Design review of a minibinder against a Pseudomonas OST-HTH/LOTUS domain

The starting design was a helical minibinder of 84 residues that lay with its second helix across the target, an OST-HTH/LOTUS domain-containing protein from an unclassified Pseudomonas. All structures and outcomes here were computed rather than measured, and real binding may differ.

Target sequence, which may be one domain of the protein: MCCCLREAETKLAEGGWTRLEASIRWIGGTYPEQTPKRYGCSSWRHVLHESRQFEIRKFQADNERTAVWYRSKVS

Starting binder sequence: MRRILRRLRSIDREAQRLFRQYQRMRRRGPPGARPSKQTIKRAFILLDELDALDAELDDFSGPDARRAKRIIKRAERKLQEILQ

This is the structural model for those sequences.
């Protein structure tokens, strides 16, 4: 369920957090067949929630718009 | 700004309808009942719209923008309670 979101996190994280919209673009370019629908979900935020493996936070980074960020939970 | 506020009020009304359905299910349903998959999917659809409008509001300031942010937080609280 979460392999592409983890791979995107590995490629795109900034200070330990990854912007969800950047991951969506990267997944769409790299694995166009991977969609939230394939996981029975209505959005990638829904996929993150269902996986139970990620923290989700909304904040504004310097010189950027307010955005949704995620990171893998520490284990 | 009027478009954003109109859309936010619509989203908040739908979030409130979902929240009332959720509250009824909790009170009248069996213990431990969970929201339907349809309710969960609709809640995430609304959260995505709220996130997009929240980002749009970064271009605005003043009392209308502050009011819009308050509506977002109110709707988010209802949706997040459904999703917990």
């Amino acid at each position: 369920m979460c392999c592409c979101l983890r791979e995107a996190e590995t490629k795109l994280a900034e200070g330990g957090w990854t912007r969800l919209e950047a991951s969506i673009r990267w997944i769409g370019g790299t694995y166009p067949e991977q969609t939230p629908k394939r996981y029975g979900c209505s959005s990638w935020r829904h996929v993150l929630h269902e996986s139970r493996q990620f923290e989700i936070r909304k904040f504004q980074a310097d010189n950027e718009r307010t955005a949704v960020w995620y990171r893998s939970k520490v284990s | 700004m009027r478009r954003i506020l109109r859309r936010l009020r619509s989203i908040d009304r739908e979030a409130q309808r979902l929240f009332r359905q959720y509250q009824r299910m909790r009170r009248r349903g069996p213990p431990g009942a969970r929201p339907s998959k349809q309710t969960i999917k609709r809640a995430f659809i609304l959260l995505d719209e709220l996130d997009a409008l929240d980002a749009e509001l970064d271009d605005f300031s003043g009392p209308d923008a502050r009011r819009a942010k308050r509506i977002i937080k109110r709707a988010e609280r209802k949706l997040q309670e459904i999703l917990q």

Near the beginning of helix 2, binder F44 rested against target R45, H46 and H49, with binder I40 on target H46 and binder K41 on target S42. Farther along, the helix turned acidic. Its D48 and D58 hydrogen-bonded to target S43 and T66, respectively, while its D51, D54 and D59 formed salt bridges within a basic patch made of target R45, K58 and R65. From helix 3, binder E76 paired with target K58, and binder L83 shared a backbone hydrogen bond with target H49. Each step edited the working design, meaning the best binder up to that point.

Step 1 made A43I in helix 2, where the alanine had no lasting contact with the target. The variant ranked better and became the working design. Isoleucine made no lasting contact either, and the backbone hydrogen bonds from binder A55 to target R65 and from binder L83 to target H49 disappeared. The contacts did not explain the gain.

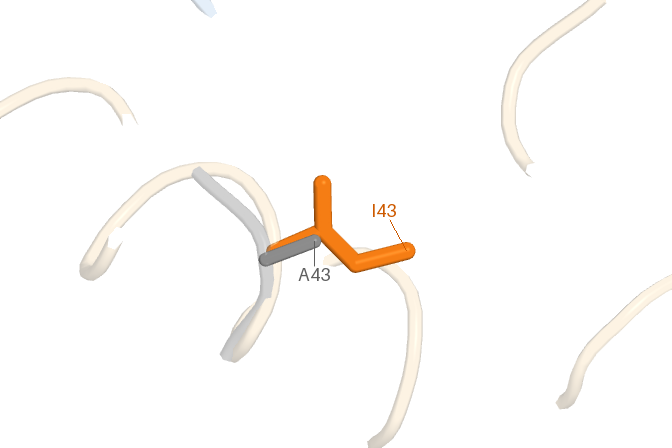
A43I, with no target residue near enough to draw; close-ups show the old side chain in gray, the new one in orange and target residues in blue. The close-ups each come from a single predicted structure, whose polar contacts are dashed; a bond that most other predictions lack is treated as absent in the text.

Step 2, L47Q, replaced a helix 2 leucine that lay against target R45. The calculation strongly disfavored it. Glutamine still met R45, and binder D58 gained a salt bridge to target R65, but the binder lost the K41 hydrogen bond to target S42, the D51 contact with target V68 and the D54 bridge to target K58. A polar amide may have suited the arginine's hydrocarbon stem less well.

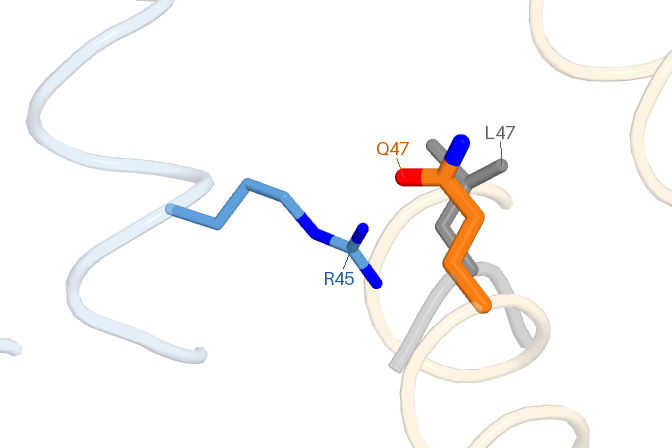
L47Q beside target R45.

In step 3, D48E lengthened an acid that by then only grazed target S43 and R45. It ranked far worse, and the binder could not be placed on the target with confidence. Room at this position may have been limited, though such light contacts offered little explanation.

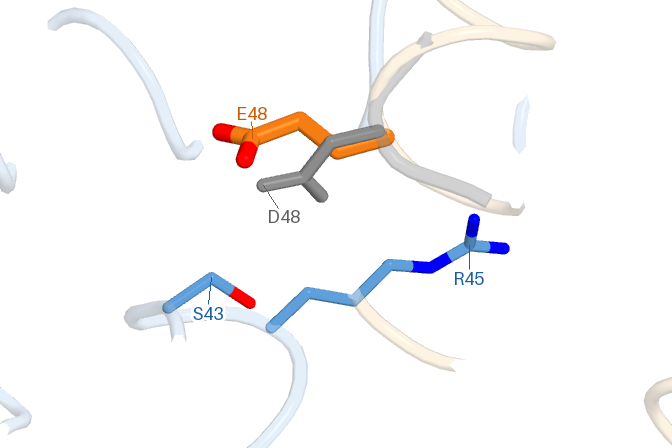
D48E laid onto the earlier design's pose, with target S43 and R45.

Step 4 applied D54E to an aspartate that formed a salt bridge with target K58. This was expected to reduce affinity sharply. Glutamate kept the bridge, but binder K41 lost its hydrogen bond to target S42 and binder A55 came away from target R65. Fitting a longer side chain may have shifted the helix despite the unchanged charge.

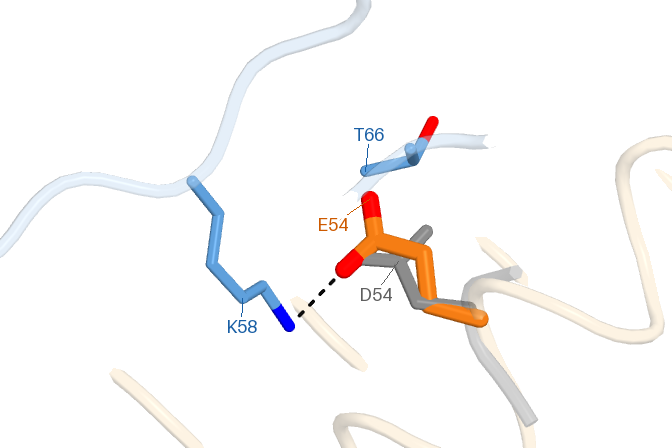
D54E with target K58 and T66.

Step 5, F44Q, exchanged the ring lying on target R45, H46 and H49 for an amide. The result ranked far worse, with no reliable bound arrangement. A flat aromatic face can pack broadly against histidine and arginine, and a flexible polar side chain probably could not stand in for it.

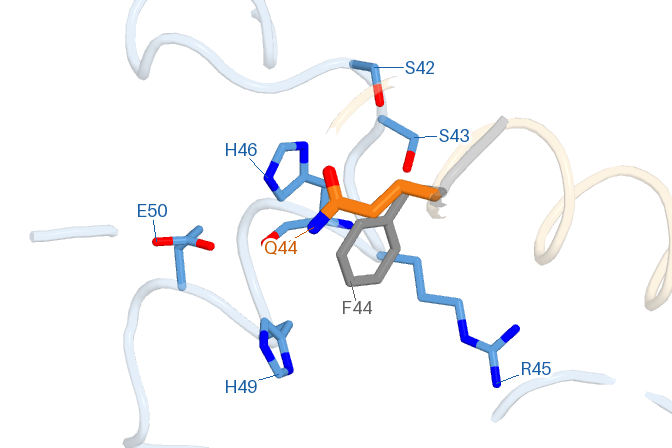
F44Q laid onto the earlier design's pose, among target residues including R45, H46 and H49.

Step 6 combined P35A/S36P in the loop before helix 2, where neither residue held a steady contact with the target. The calculation favored the pair, and both were carried forward. The new residues also stayed off the interface, but nearby binder R34 gained a salt bridge to target E50. Moving the proline plausibly reshaped the loop, although neither edit could be credited alone.

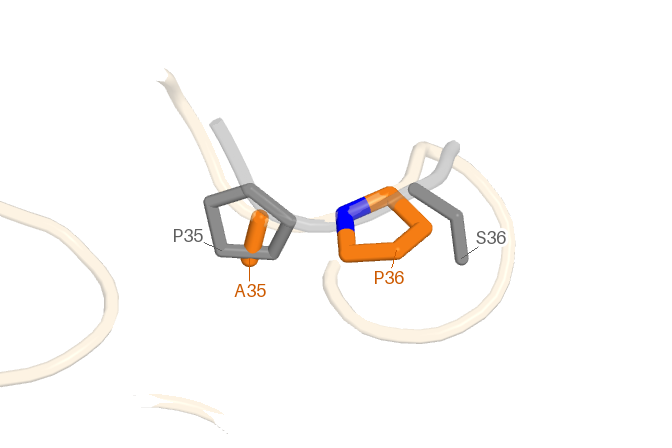
P35A/S36P, with no target residue close enough to draw.

Step 7 introduced I40W where isoleucine leaned on target H46. It ranked worse and was dropped. Tryptophan settled against target H49 instead, suggesting that the bulky ring did not fit where the smaller aliphatic side chain had been.

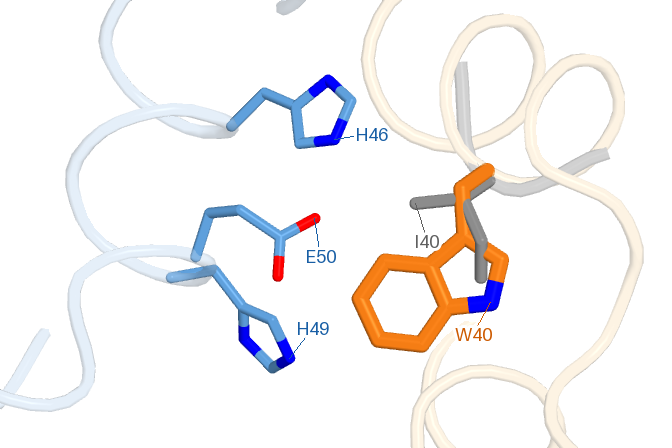
I40W with target H46, H49 and E50.

In step 8, K69Q neutralized a helix 3 lysine that just brushed target T66. A large reduction in affinity was predicted. Glutamine had no persistent target contact, and although binder D58 gained a bridge to target R65, binder I40, D51 and D54 lost their respective interactions with target H46, V68 and K58. The lysine's own contact did not explain this, so its role may have been to support the binder's shape.

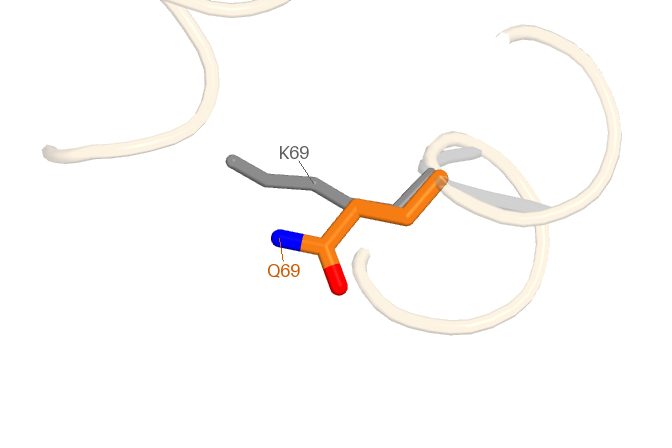
K69Q, with the old binder laid onto the new pose and no target residue near enough to draw.

Step 9 repeated L47Q, now alongside the edited loop, with the leucine still against target R45. Again it ranked far worse. Glutamine kept that contact and binder E76 gained a bridge to target R45, but binder R34 lost its bridge to target E50. As before, binder D51 left target V68 and binder D54 lost its bridge to target K58, which suggested that leucine helped seat the acidic stretch.

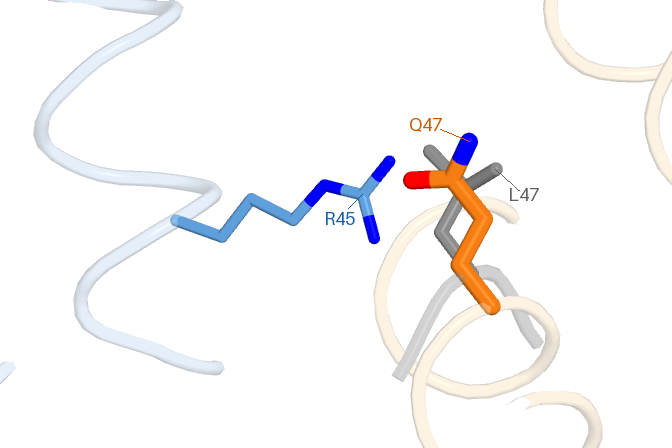
L47Q in the loop-edited binder, beside target R45.

Step 10, I40L, swapped the isoleucine on target H46 for its isomer. The ranking was essentially unchanged, and the working design kept isoleucine. Leucine only skimmed target H46 and E50, so the position seemed to accept looser contact from an aliphatic residue of the same size.

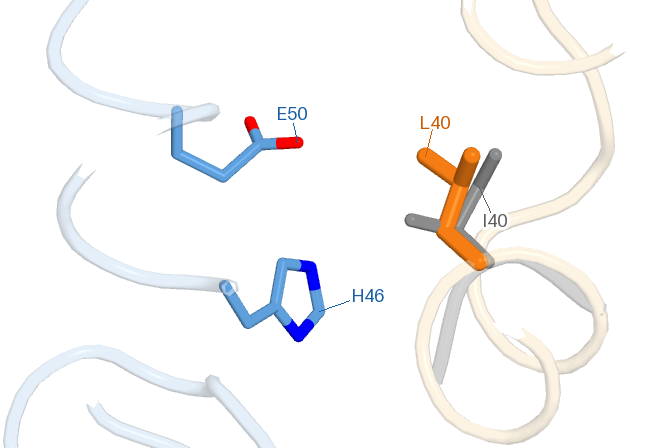
I40L with target H46 and E50.

Step 11 added a hydroxyl, through F44Y, to the ring covering target R45, H46 and H49. The edit was strongly disfavored by the calculation. Tyrosine retained those contacts and even hydrogen-bonded to target H49, while binder L47 lost its hold on target R45. Taken with F44Q, this suggested a site that preferred a wholly nonpolar ring, where a new hydrogen bond did not repay the cost of accommodating a polar group.

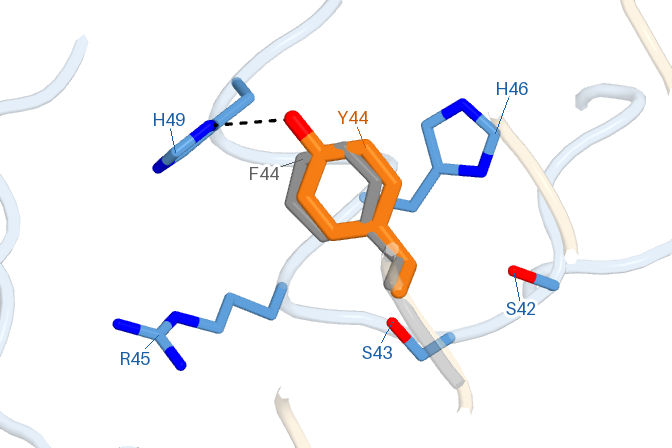
F44Y among target S42, S43, R45, H46 and H49.

Step 12, E76Y, replaced the helix 3 glutamate paired with target K58. It was expected to reduce affinity greatly. Tyrosine lay against target R45 and K58 and hydrogen-bonded to the arginine, but the salt bridge was gone, as were the links from binder R34 to target E50 and from binder L47 to target R45. Negative charge probably mattered more to this basic patch than added surface.

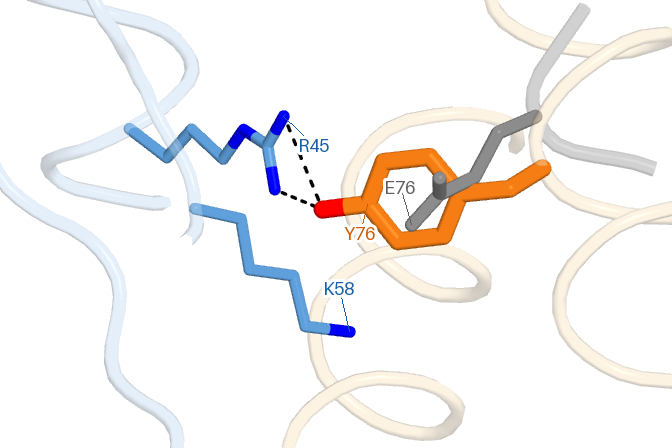
E76Y with target R45 and K58.

In step 13, Q80F changed a helix 3 glutamine at the fringe of target R45. The variant ranked better and became the working design. Phenylalanine touched that arginine just as lightly, and binder L47 no longer rested on it. The contacts gave no clear reason for the improvement, though altered packing within the binder was possible.

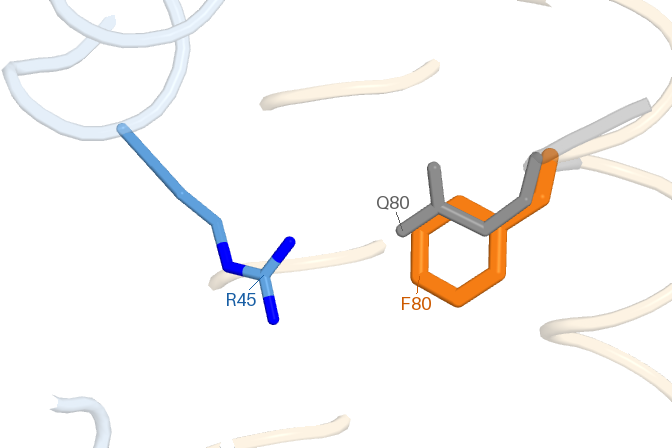
Q80F beside target R45.

Step 14 made D54Y, where aspartate both lay against target K58 and paired with its charge. The calculation heavily disfavored it. Tyrosine made only glancing contact with target T66. Contacts were reshuffled elsewhere: binder L47 and L83 gained packing, for example, while binder D51 left target V68 and binder D58 traded its bond to the target T66 backbone for a bridge to target R65. With D54E, this pointed to a need for both short reach and negative charge.

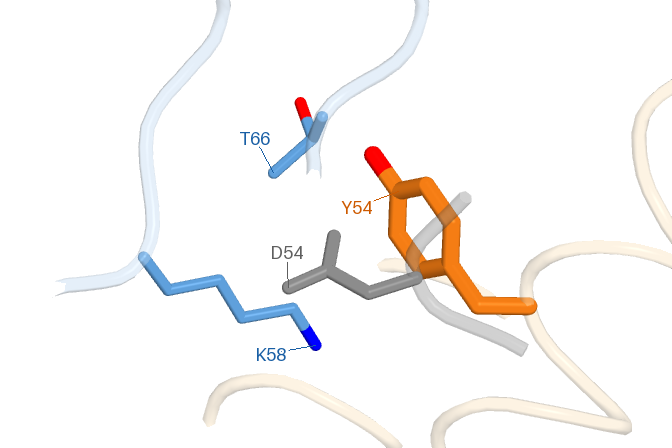
D54Y with target K58 and T66.

Step 15, D51E, extended the aspartate that bridged target R45 and K58 and sat against target V68. Predicted affinity fell steeply. Glutamate kept only the bridge to K58. Binder D54 and D58 gained bridges to target R65, but hydrogen bonds to target S42 and the target T66 backbone were among the losses. The shorter acid appeared to have the geometry to engage both basic residues at once.

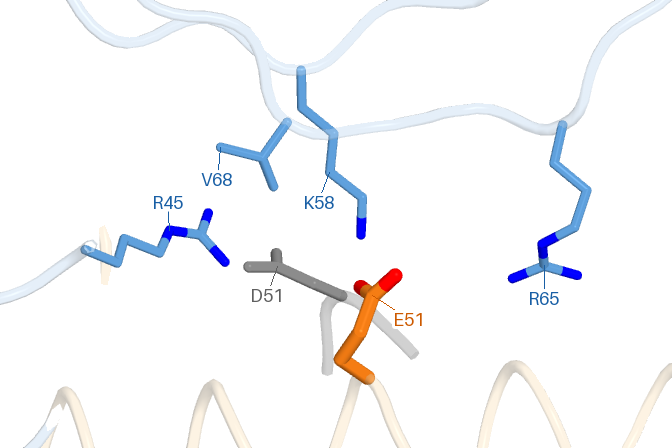
D51E with target R45, K58, R65 and V68.

Step 16 brought K41N to a lysine that touched target S42 and H46 and shared a backbone hydrogen bond with the serine. It ranked worse and was not kept. Asparagine preserved the interactions with S42 but no longer reached H46, and binder I45 also came off target S42. The lysine's long hydrocarbon stem probably supplied packing that a short amide could not.

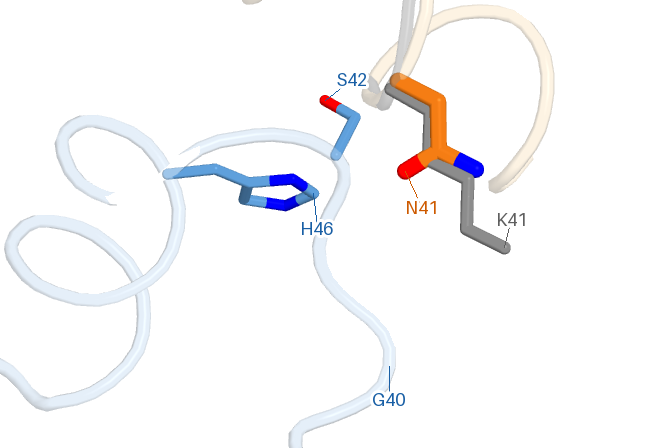
K41N with target G40, S42 and H46.

In step 17, R34Q neutralized a loop arginine that paired with target E50 but also sat near the like charge of target R52. The calculation showed no real preference, and arginine stayed. Glutamine made no sustained target contact, so losing an attraction and a repulsion together may have roughly balanced out.

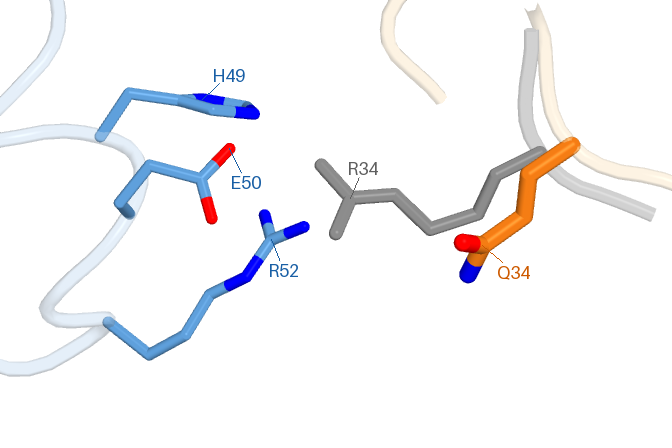
R34Q with target H49, E50 and R52.

Step 18 joined D48T/A55S in helix 2, where the aspartate lightly touched target S43 and R45 and the alanine rested on target R65. The pair ranked far worse and gave no dependable placement on the target. Neither edit was tested alone. Threonine and serine are both modest helix formers, so a disturbed helix was one possible cause, as was a poor fit at position 48.

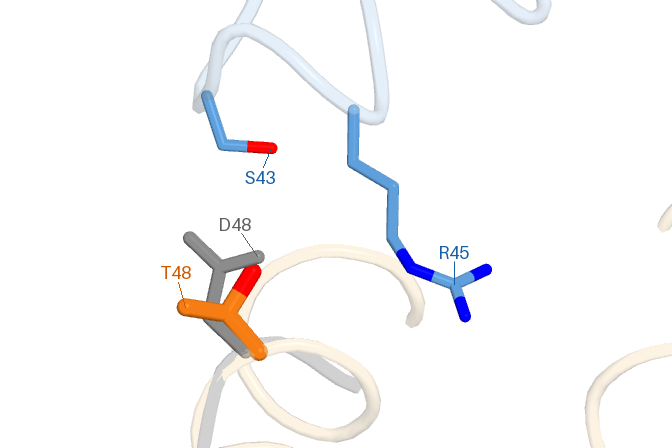
D48T from the D48T/A55S variant, laid onto the earlier design's pose, with target S43 and R45.

The best design overall was the working design from step 13, carrying P35A/S36P/A43I/Q80F. It ranked far better than the start, and its interface was predicted with confidence.

Final binder sequence: MRRILRRLRSIDREAQRLFRQYQRMRRRGPPGARAPKQTIKRIFILLDELDALDAELDDFSGPDARRAKRIIKRAERKLFEILQ

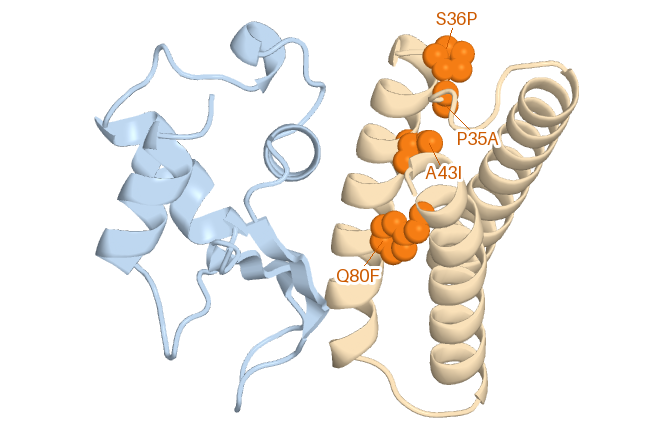
The whole final complex, with the target in pale blue, the binder in pale orange and side chains that differ from the start as orange spheres.

The predictions favored a binder that met this target with a nonpolar ring at one end of helix 2 and closely fitted acids farther along. Phenylalanine at binder position 44 covered target R45, H46 and H49. It was flanked by a medium aliphatic residue at 40, either isoleucine or leucine, and by the long lysine at 41. Facing target R45 and K58, the preferred binder residues were aspartate at 51 and 54 and glutamate at 76. Binder A55, D58 and D59 met the target loop at R65 and T66, and binder I45 met target S42, but none was varied alone. The calculation also favored retaining binder L47, D48 and K69 despite their light or variable contacts, whereas the charge at 34 appeared dispensable.

The predictions argued against polar groups at binder positions 44 and 47, tryptophan at 40, a short amide at 41, longer acids at 48, 51 and 54, and tyrosine in place of the acids at 54 and 76. A conserved charge or an extra hydrogen bond was no assurance of a better rank. The favored edits all lay at positions with little or no direct target contact and left the central interface residues in place.